# Nanobody substitutions against Thripinae cytochrome-b5 reductase

Target, cytochrome-b5 reductase from Thripinae: MYRPNAEAGFPDGGKMSKVLDALKPGDKIDARGPTGRFFYRGNGKLAFKKDKKDPEPTVFHDVKKVIMLAGGSGITPMLQLIKHVVGDPTDDTKLELLFANKSEEDIMLRDQLEALAAKHPDQLKIWYTVDKAPAGWAYSQGFISADMIKQHLSPAAADTFVFLCGPKPMIQHACAPALKALGFPEDRIHKF

Starting nanobody, numbered sequentially: EVQLVESGGGLVQAGGSLRLSCAASGFTIINSHSYWYRQAPGKEREWVAAITFSGYTVYADSVKGRFTISRDNSKNTVYLQMNSLKPEDTAVYYCNVRPYLGRFRYDNYWGQGTQVTVSS

Predicted starting complex, target first:
Amino acid sequence: MYRPNAEAGFPDGGKMSKVLDALKPGDKIDARGPTGRFFYRGNGKLAFKKDKKDPEPTVFHDVKKVIMLAGGSGITPMLQLIKHVVGDPTDDTKLELLFANKSEEDIMLRDQLEALAAKHPDQLKIWYTVDKAPAGWAYSQGFISADMIKQHLSPAAADTFVFLCGPKPMIQHACAPALKALGFPEDRIHKF
Amino acid sequence: EVQLVESGGGLVQAGGSLRLSCAASGFTIINSHSYWYRQAPGKEREWVAAITFSGYTVYADSVKGRFTISRDNSKNTVYLQMNSLKPEDTAVYYCNVRPYLGRFRYDNYWGQGTQVTVSS
């Protein structure tokens, strides 16, 4: 028997958590990453700027599905996006999360994630992988791999966008090679 | 033939308890997410509790600490233990079971509901 994060009390609300709590349907989300800033405008509309003053942002209007590959604390920006999307009843963008951790006990924000998925079961779907699985573990074990993505996530498609956030080895050695092998276009993958 | 049959509803005074059952036939609940929803007259159906196929439980804020979802895989049944019932818990309670088919695909089965009435 494993212990979920039975307490909804993560150590603090954090800066990101406060921003999420203040957001309303239709609000924009500014997701900053190492190669630039990503803006979610709602209803599958995304924009990418190299910096805040970029006069020619790349704009995506056709996103119907967002895949999120998260590790450890990299879940925080993913939860922000999830809350924004599912909190807007007019936004029908589908969300898929693959969340990697060392063990089941290390899964951060699990109560919030599972509650959101239970409230929005047709819109938000969550899969886990852990390095050290307990007995009876029903999700995946090990590093994110092409086989794991193929078995549990939607395939590459023109209307699908991918966000990555987590430890550098996970992104560089697990996620990026797997996504490339499965044919996900690089221009529709964003690292936080 | 797939069926979900809820039972255990009824009339109870505030502060009382009820145990709802949702018996599945025609499929196994082992690889399923299972949910309880409720709908009061004139209101939208709302989520109450979930138990994932891995056994993780999660609750709506309005019932946390008073309700417990569980399942017995050998009886192919999902339960909702409802304690410290309040008049605002009055609703038709629905069982929803979603077997996982891979690649984030799920079947989606609903029971017909069981009435819970909490008198003040």
């Amino acid at each position: 028997m494993y212990r979920p994060n039975a307490e909804a009390g993560f150590p603090d609300g954090g800066k990101m958590s406060k921003v999420l709590d203040a957001l309303k349907p239709g609000d924009k989300i500014d997701a900053r990453g190492p190669t630039g800033r990503f803006f979610y405008r709602g209803n599958g509309k995304l924009a990418f700027k190299k910096d805040k003053k970029d006069p020619e942002p790349t704009v995506f209007h056709d996103v119907k599905k967002v895949i999120m590959l998260a590790g450890g604390s990299g879940i925080t920006p993913m939860l922000q996006l999830i809350k924004h999307v599912v909190g807007d009843p007019t936004d029908d963008t589908k969300l898929e999360l693959l969340f990697a951790n060392k063990s089941e006990e290390d899964i951060m924000l699990r109560d919030q994630l599972e509650a959101l998925a239970a409230k929005h079961p047709d819109q938000l779907k969550i899969w886990y992988t852990v390095d050290k699985a307990p007995a009876g573990w029903a999700y995946s074990q090990g590093f994110i791999s092409a086989d794991m993505i193929k078995q549990h996530l939607s395939p590459a498609a023109a209307d699908t966008f991918v966000f990555l956030c987590g430890p550098k080895p996970m992104i560089q050695h697990a996620c990026a090679p797997a996504l490339k092998a499965l044919g996900f276009p690089e221009d529709r993958i964003h690292k936080f | 033939e797939v069926q979900l049959v809820e039972s255990g509803g009824g009339l109870v005074q505030a502060g009382g308890s009820l145990r709802l059952s949702c018996a599945a036939s025609g499929f196994t609940i082992i690889n399923s997410h299972s949910y309880w929803y409720r709908q009061a007259p004139g209101k939208e159906r709302e989520w109450v509790a979930a138990i994932t196929f891995s056994g993780y439980t999660v609750y709506a804020d309005s019932v946390k600490g008073r309700f417990t979802i569980s399942r017995d895989n050998s009886k192919n049944t999902v339960y909702l233990q409802m304690n410290s019932l309040k008049p605002e818990d009055t609703a038709v309670y629905y069982c929803n079971v979603r077997p996982y088919l891979g690649r984030f695909r799920y079947d989606n089965y609903w029971g017909q509901g069981t009435q819970v009435t909490v008198s003040s």

All structures and effects described here are computed, not measured by experiment.

## S to A at position 54

Q: In the nanobody's CDR2, S54 rests against target Y139. Does S to A at position 54 compromise predicted binding relative to the starting design, the first parent sequence?

A: No, it roughly matches it, and the parent stays. Alanine still meets Y139, suggesting that the serine hydroxyl is dispensable.

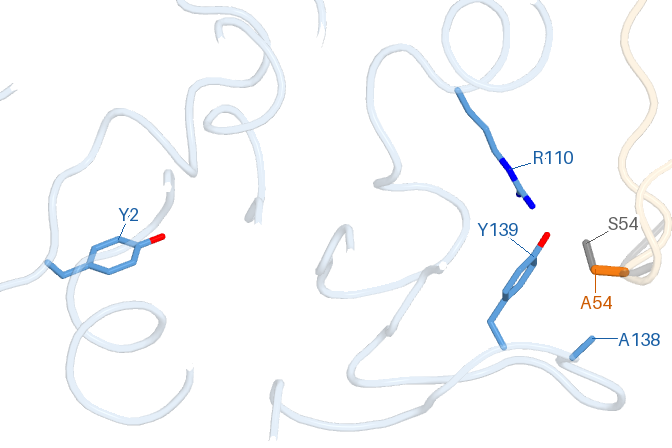
S to A at position 54 near target R110, A138 and Y139, with the old side chain gray, the new one orange and target residues blue. Throughout, dashed lines are the polar contacts of just the one model drawn; the text goes by what most predictions agree on, which may be fewer bonds.

## Y to T at position 100

Q: Y100 in CDR3 lies against target W127 and hydrogen-bonds to target H152. Would Y to T at position 100 be expected to raise or lower binding?

A: Lower it sharply, most likely, so the parent stays. Threonine, probably too short, keeps neither contact. The nanobody shifts, and despite new hydrogen bonds elsewhere, its R103 loses those to target K150 and Q151.

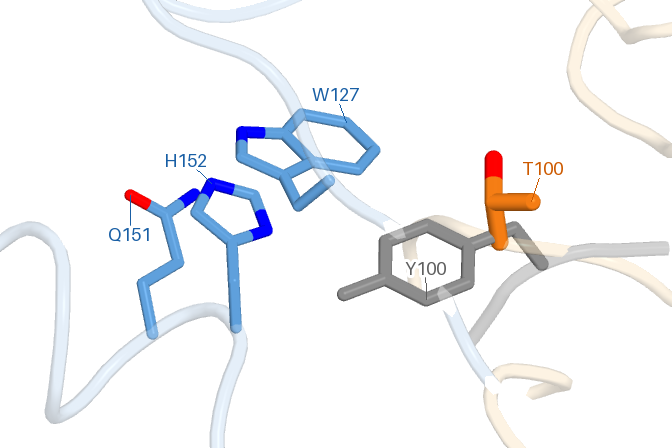
Y to T at position 100, with target W127, Q151 and H152.

## G to I at position 55

Q: G55 in CDR2 has no lasting contact with the target. Is a mutant with G to I at position 55 likely to gain or lose affinity?

A: Likely neither, and the parent stays. Isoleucine finds no partner either, which may explain the tolerance. Nearby, binder S54 gains a backbone partner in target A138, while binder Y56 loses packing against target D111.

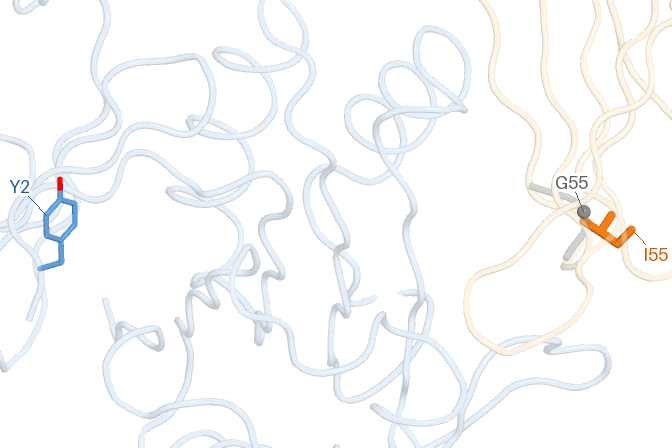
G to I at position 55, with target Y2.

## Y to L at position 35

Q: Y35 in CDR1 covers target A118. Does Y to L at position 35 compromise predicted binding?

A: No, it is about level, and the parent stays. Leucine also covers A118, whose methyl group apparently needs no aromatic partner.

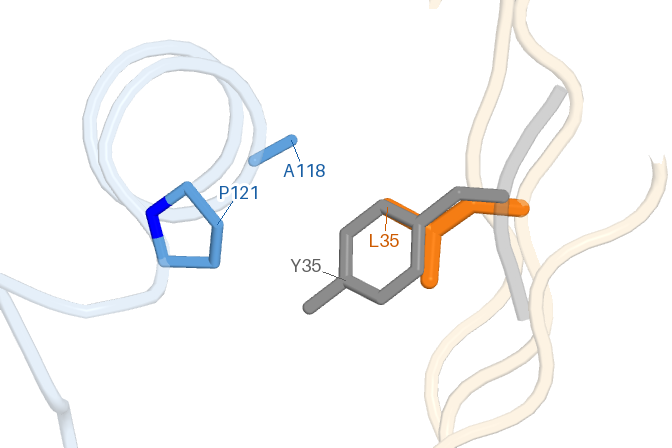
Y to L at position 35, with target A118 and P121.

## S to W at position 54

Q: Binder S54 touches target Y139. Would S to W at position 54 be expected to raise or lower binding?

A: Lower it greatly, most likely, so the parent stays. The mutant has no reliable modelled placement on the target. The indole may be too bulky for a site that accepts serine and alanine.

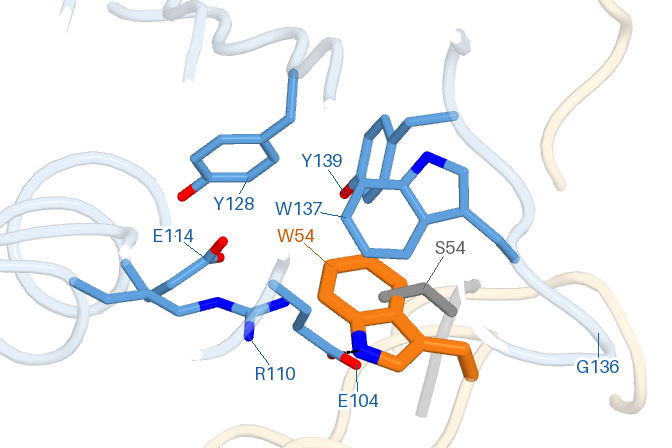
S to W at position 54, with target residues including R110, W137 and Y139.

## T to M at position 52

Q: T52 in CDR2 only grazes target E114 and Y139. Is T to M at position 52 likely to gain or lose affinity?

A: Likely to gain, and this mutant becomes the parent sequence. Methionine brushes target E114 and A118. Its flexible chain may fill space beside that helix, though such light contacts do not clearly explain the gain.

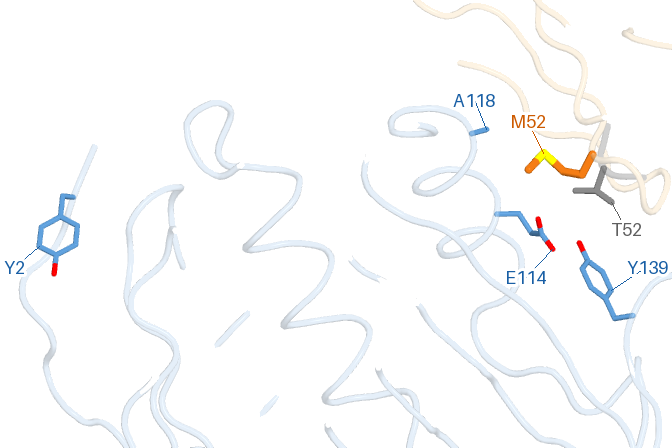
T to M at position 52, with target E114, A118 and Y139.

## F to M at position 104

Q: F104 in CDR3 nestles among target E96, K125, I126, W127 and L153, with backbone hydrogen bonds to K125 and H152. Does F to M at position 104 compromise predicted binding?

A: No, it is an improvement, and joins M52 in the parent sequence. The contacts are unchanged and so offer no explanation. Flexible methionine may fit this largely nonpolar pocket more comfortably than a rigid ring.

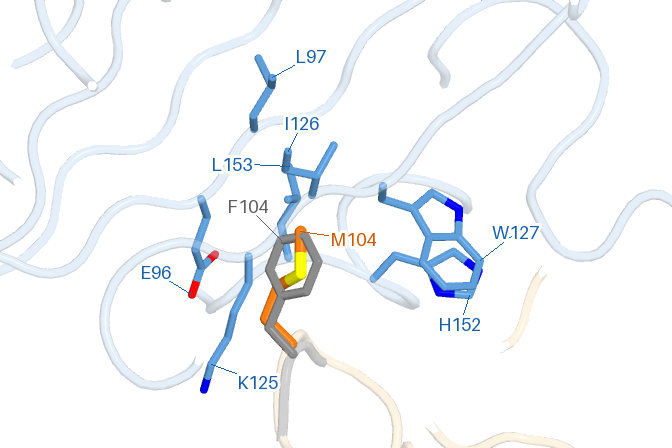
F to M at position 104, with target residues including K125, I126, W127 and L153.

## S to D at position 54

Q: Binder S54 still leans on target Y139. Would S to D at position 54 be expected to raise or lower binding?

A: Neither; it would likely leave binding unchanged, and the parent stays. Aspartate keeps the Y139 contact and forms a salt bridge with target R110, but also approaches negatively charged target E104. Attraction and repulsion may cancel.

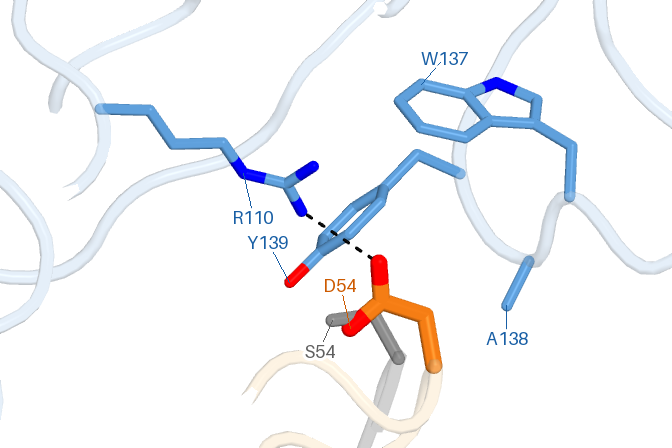
S to D at position 54, with target R110, W137, A138 and Y139.

## V to I at position 58, R to Q at 98, M to F at 104

Q: V58 in CDR2 contacts target E114 and A115. In CDR3, R98 touches target P121 and forms a salt bridge with D122, while M104 fills the pocket by target W127. Is a mutant carrying I58, Q98 and F104 likely to gain or lose affinity?

A: Likely to lose a great deal, so the parent stays. No dependable binding arrangement emerges. Earlier designs accommodated F104, so the loss of charge at 98 or extra bulk at 58 is more suspect, but neither is tested alone.

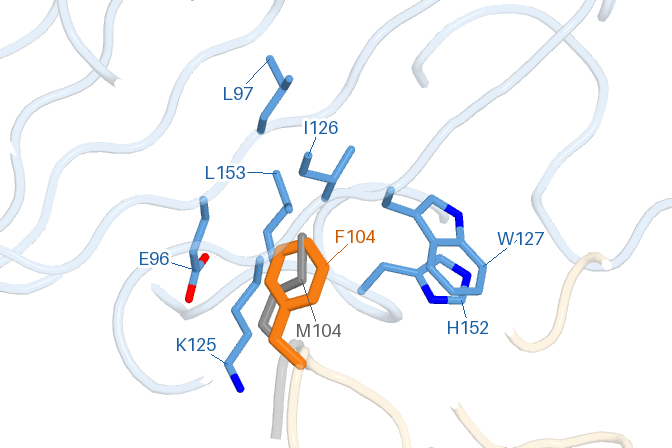
M to F at position 104, with target residues including K125, W127 and L153.

## A to I at position 50, Y to G at 56, V to Y at 58

Q: In CDR2, A50 skims target A118, Y56 lies across target R110, D111 and E114 with a hydrogen bond to D111, and V58 meets target E114 and A115. Do I50, G56 and Y58 together compromise predicted binding?

A: Yes, severely, and the parent stays. I50 presses on A118 and Y58 hydrogen-bonds to D111 and E114, but G56 makes no stable contact. CDR3 also loses hydrogen bonds from Y100 to target H152 and from M104 to target K125. Removing the ring at 56 is a plausible cause, though the substitutions cannot be separated.

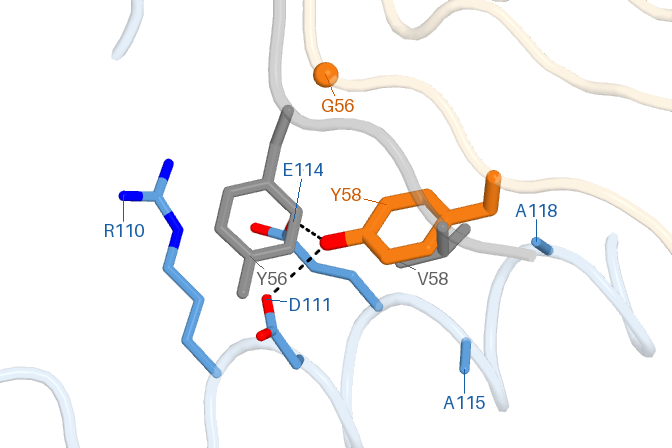
V to Y at position 58 and Y to G at 56, with target R110, D111, E114, A115 and A118.

## S to P at position 54

Q: Binder S54 sits against target Y139. Would S to P at position 54 be expected to raise or lower binding?

A: Lower it markedly, most likely, so the parent stays. Proline touches target A138 and Y139, but the nanobody moves. Although some contacts form, binder W47, Y56 and V58 lose packing on target A118, R110 and E114, respectively. Proline's constrained backbone may distort CDR2.

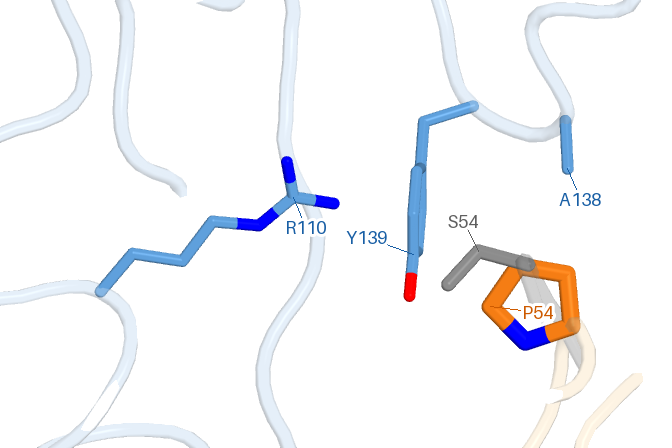
S to P at position 54, with target R110, A138 and Y139.

## P to K at position 99

Q: P99 in CDR3 makes no consistent target contact. Is P to K at position 99 likely to gain or lose affinity?

A: Likely neither; affinity probably holds, and the parent stays. Lysine also remains unengaged. Binder S54 gains a hydrogen bond to target R110 while binder M104 loses one to target H152, perhaps an even trade.

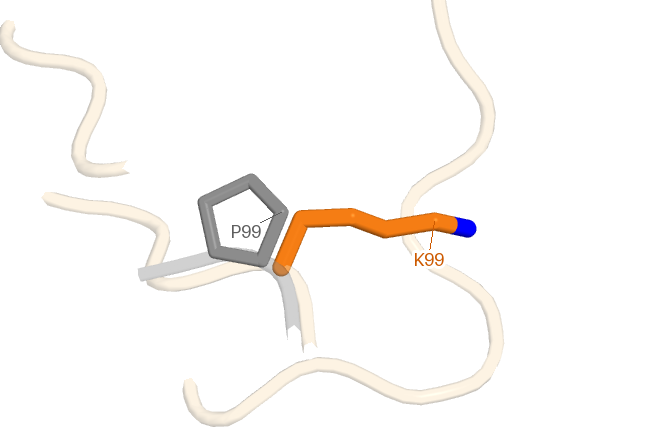
P to K at position 99, with no target residue near enough to draw.

## R to W at position 103

Q: R103 in CDR3 hydrogen-bonds to the backbone of target K150 and pairs backbone to backbone with Q151. Does R to W at position 103 compromise predicted binding?

A: No, it about matches it, and the parent stays. Tryptophan keeps both bonds and adds packing on Q151, so a positive charge seems unnecessary here.

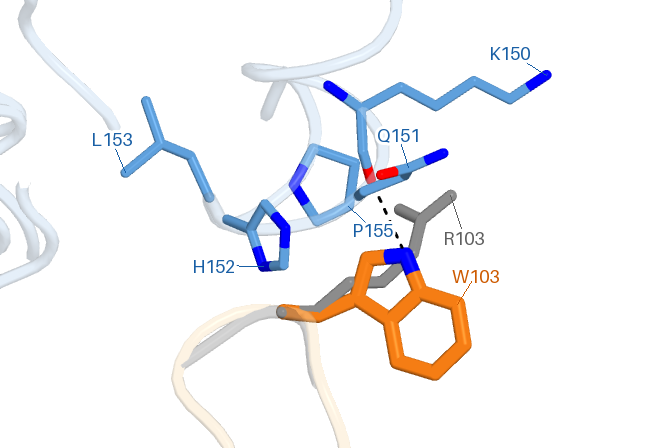
R to W at position 103, with target K150, Q151 and H152.

## F to I at position 53, S to D at 54, N to S at 108

Q: In CDR2, F53 contacts target W127, A138 and Y139, and S54 contacts Y139. N108 in CDR3 has no steady partner. Would I53, D54 and S108 together be expected to raise or lower binding?

A: Raise it, most likely, and all three enter the parent sequence. I53 touches only A138, D54 again pairs with target R110 near E104, and S108 stays free. Binder M52 and V58 gain packing on target E114 and D111, so CDR2 may seat better against the helix. D54 alone is neutral, suggesting that the gain needs at least one other substitution.

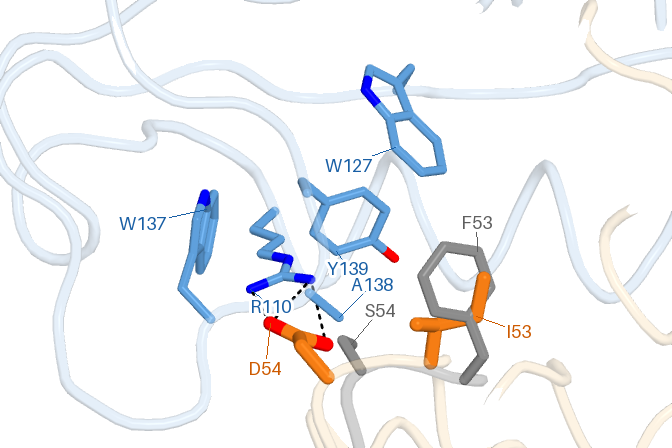
S to D at position 54 and F to I at 53, with target R110, W127, A138 and Y139.

## Y to F at position 35, Y to L at 56, R to I at 103

Q: Binder Y35 covers target A118. Binder Y56 lies on target R110 and E114 and hydrogen-bonds to D111, while binder R103 bonds to the target backbone at K150 and Q151. Is a mutant carrying F35, L56 and I103 likely to gain or lose affinity?

A: Likely to lose heavily, so the parent stays. F35 and L56 preserve the packing, but L56 lacks the D111 bond and I103 lacks the K150 bond. Binder V58 also loses contact with D111. The missing hydrogen bonds may be responsible, though no substitution is isolated.

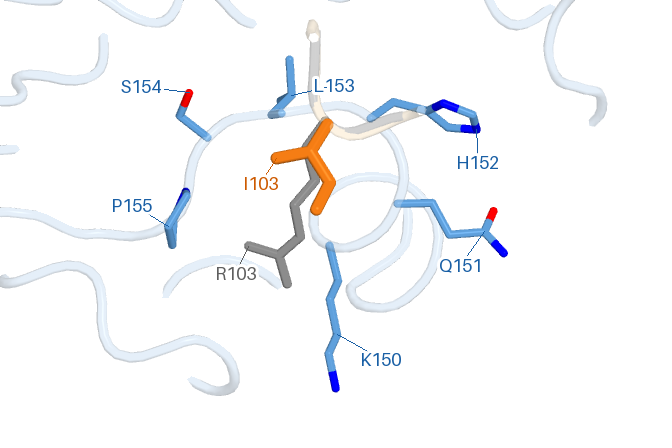
R to I at position 103, with target residues including K150, Q151 and H152.

## What the target wants from a binder

The best design carries M52, I53, D54, M104 and S108, and is predicted to bind far better than the start, with a confidently modelled interface.

Final nanobody: EVQLVESGGGLVQAGGSLRLSCAASGFTIINSHSYWYRQAPGKEREWVAAIMIDGYTVYADSVKGRFTISRDNSKNTVYLQMNSLKPEDTAVYYCNVRPYLGRMRYDSYWGQGTQVTVSS

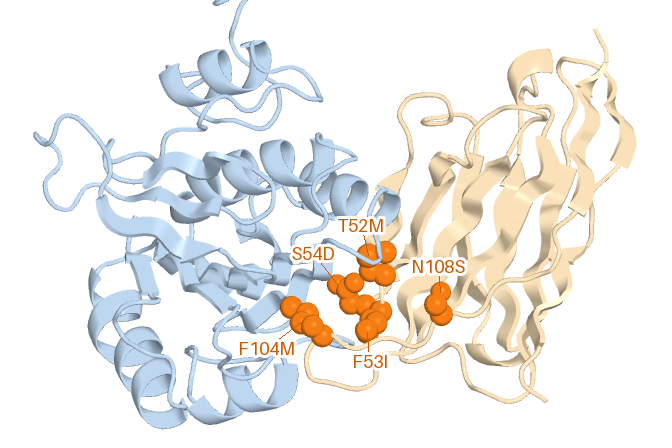
The final complex, with the target pale blue, the binder pale orange and the substituted side chains as orange spheres.

In CDR3, the predictions favor tyrosine at 100 to reach target W127 and H152, and methionine over phenylalanine at 104. Position 103 accepts arginine or tryptophan, both of which bond to the target's K150 backbone. Binder R98, paired with target D122, seems worth keeping, although it changes only alongside other substitutions.

Along the target helix from R110 to K119, the predictions favor methionine at 52 and, less certainly, Y56 and V58. Tyrosine or leucine at 35 can cover target A118. Binder Y37 and W47 also contact this helix and Y106 meets target K125, but these three remain untested.

Position 54 suits a small residue, with aspartate favored in company with I53 and S108. Positions 55 and 99 tolerate the substitutions tried without benefit. The predictions argue against tryptophan or proline at 54, threonine at 100, and combinations that strip the hydrogen-bonding tyrosine from 56.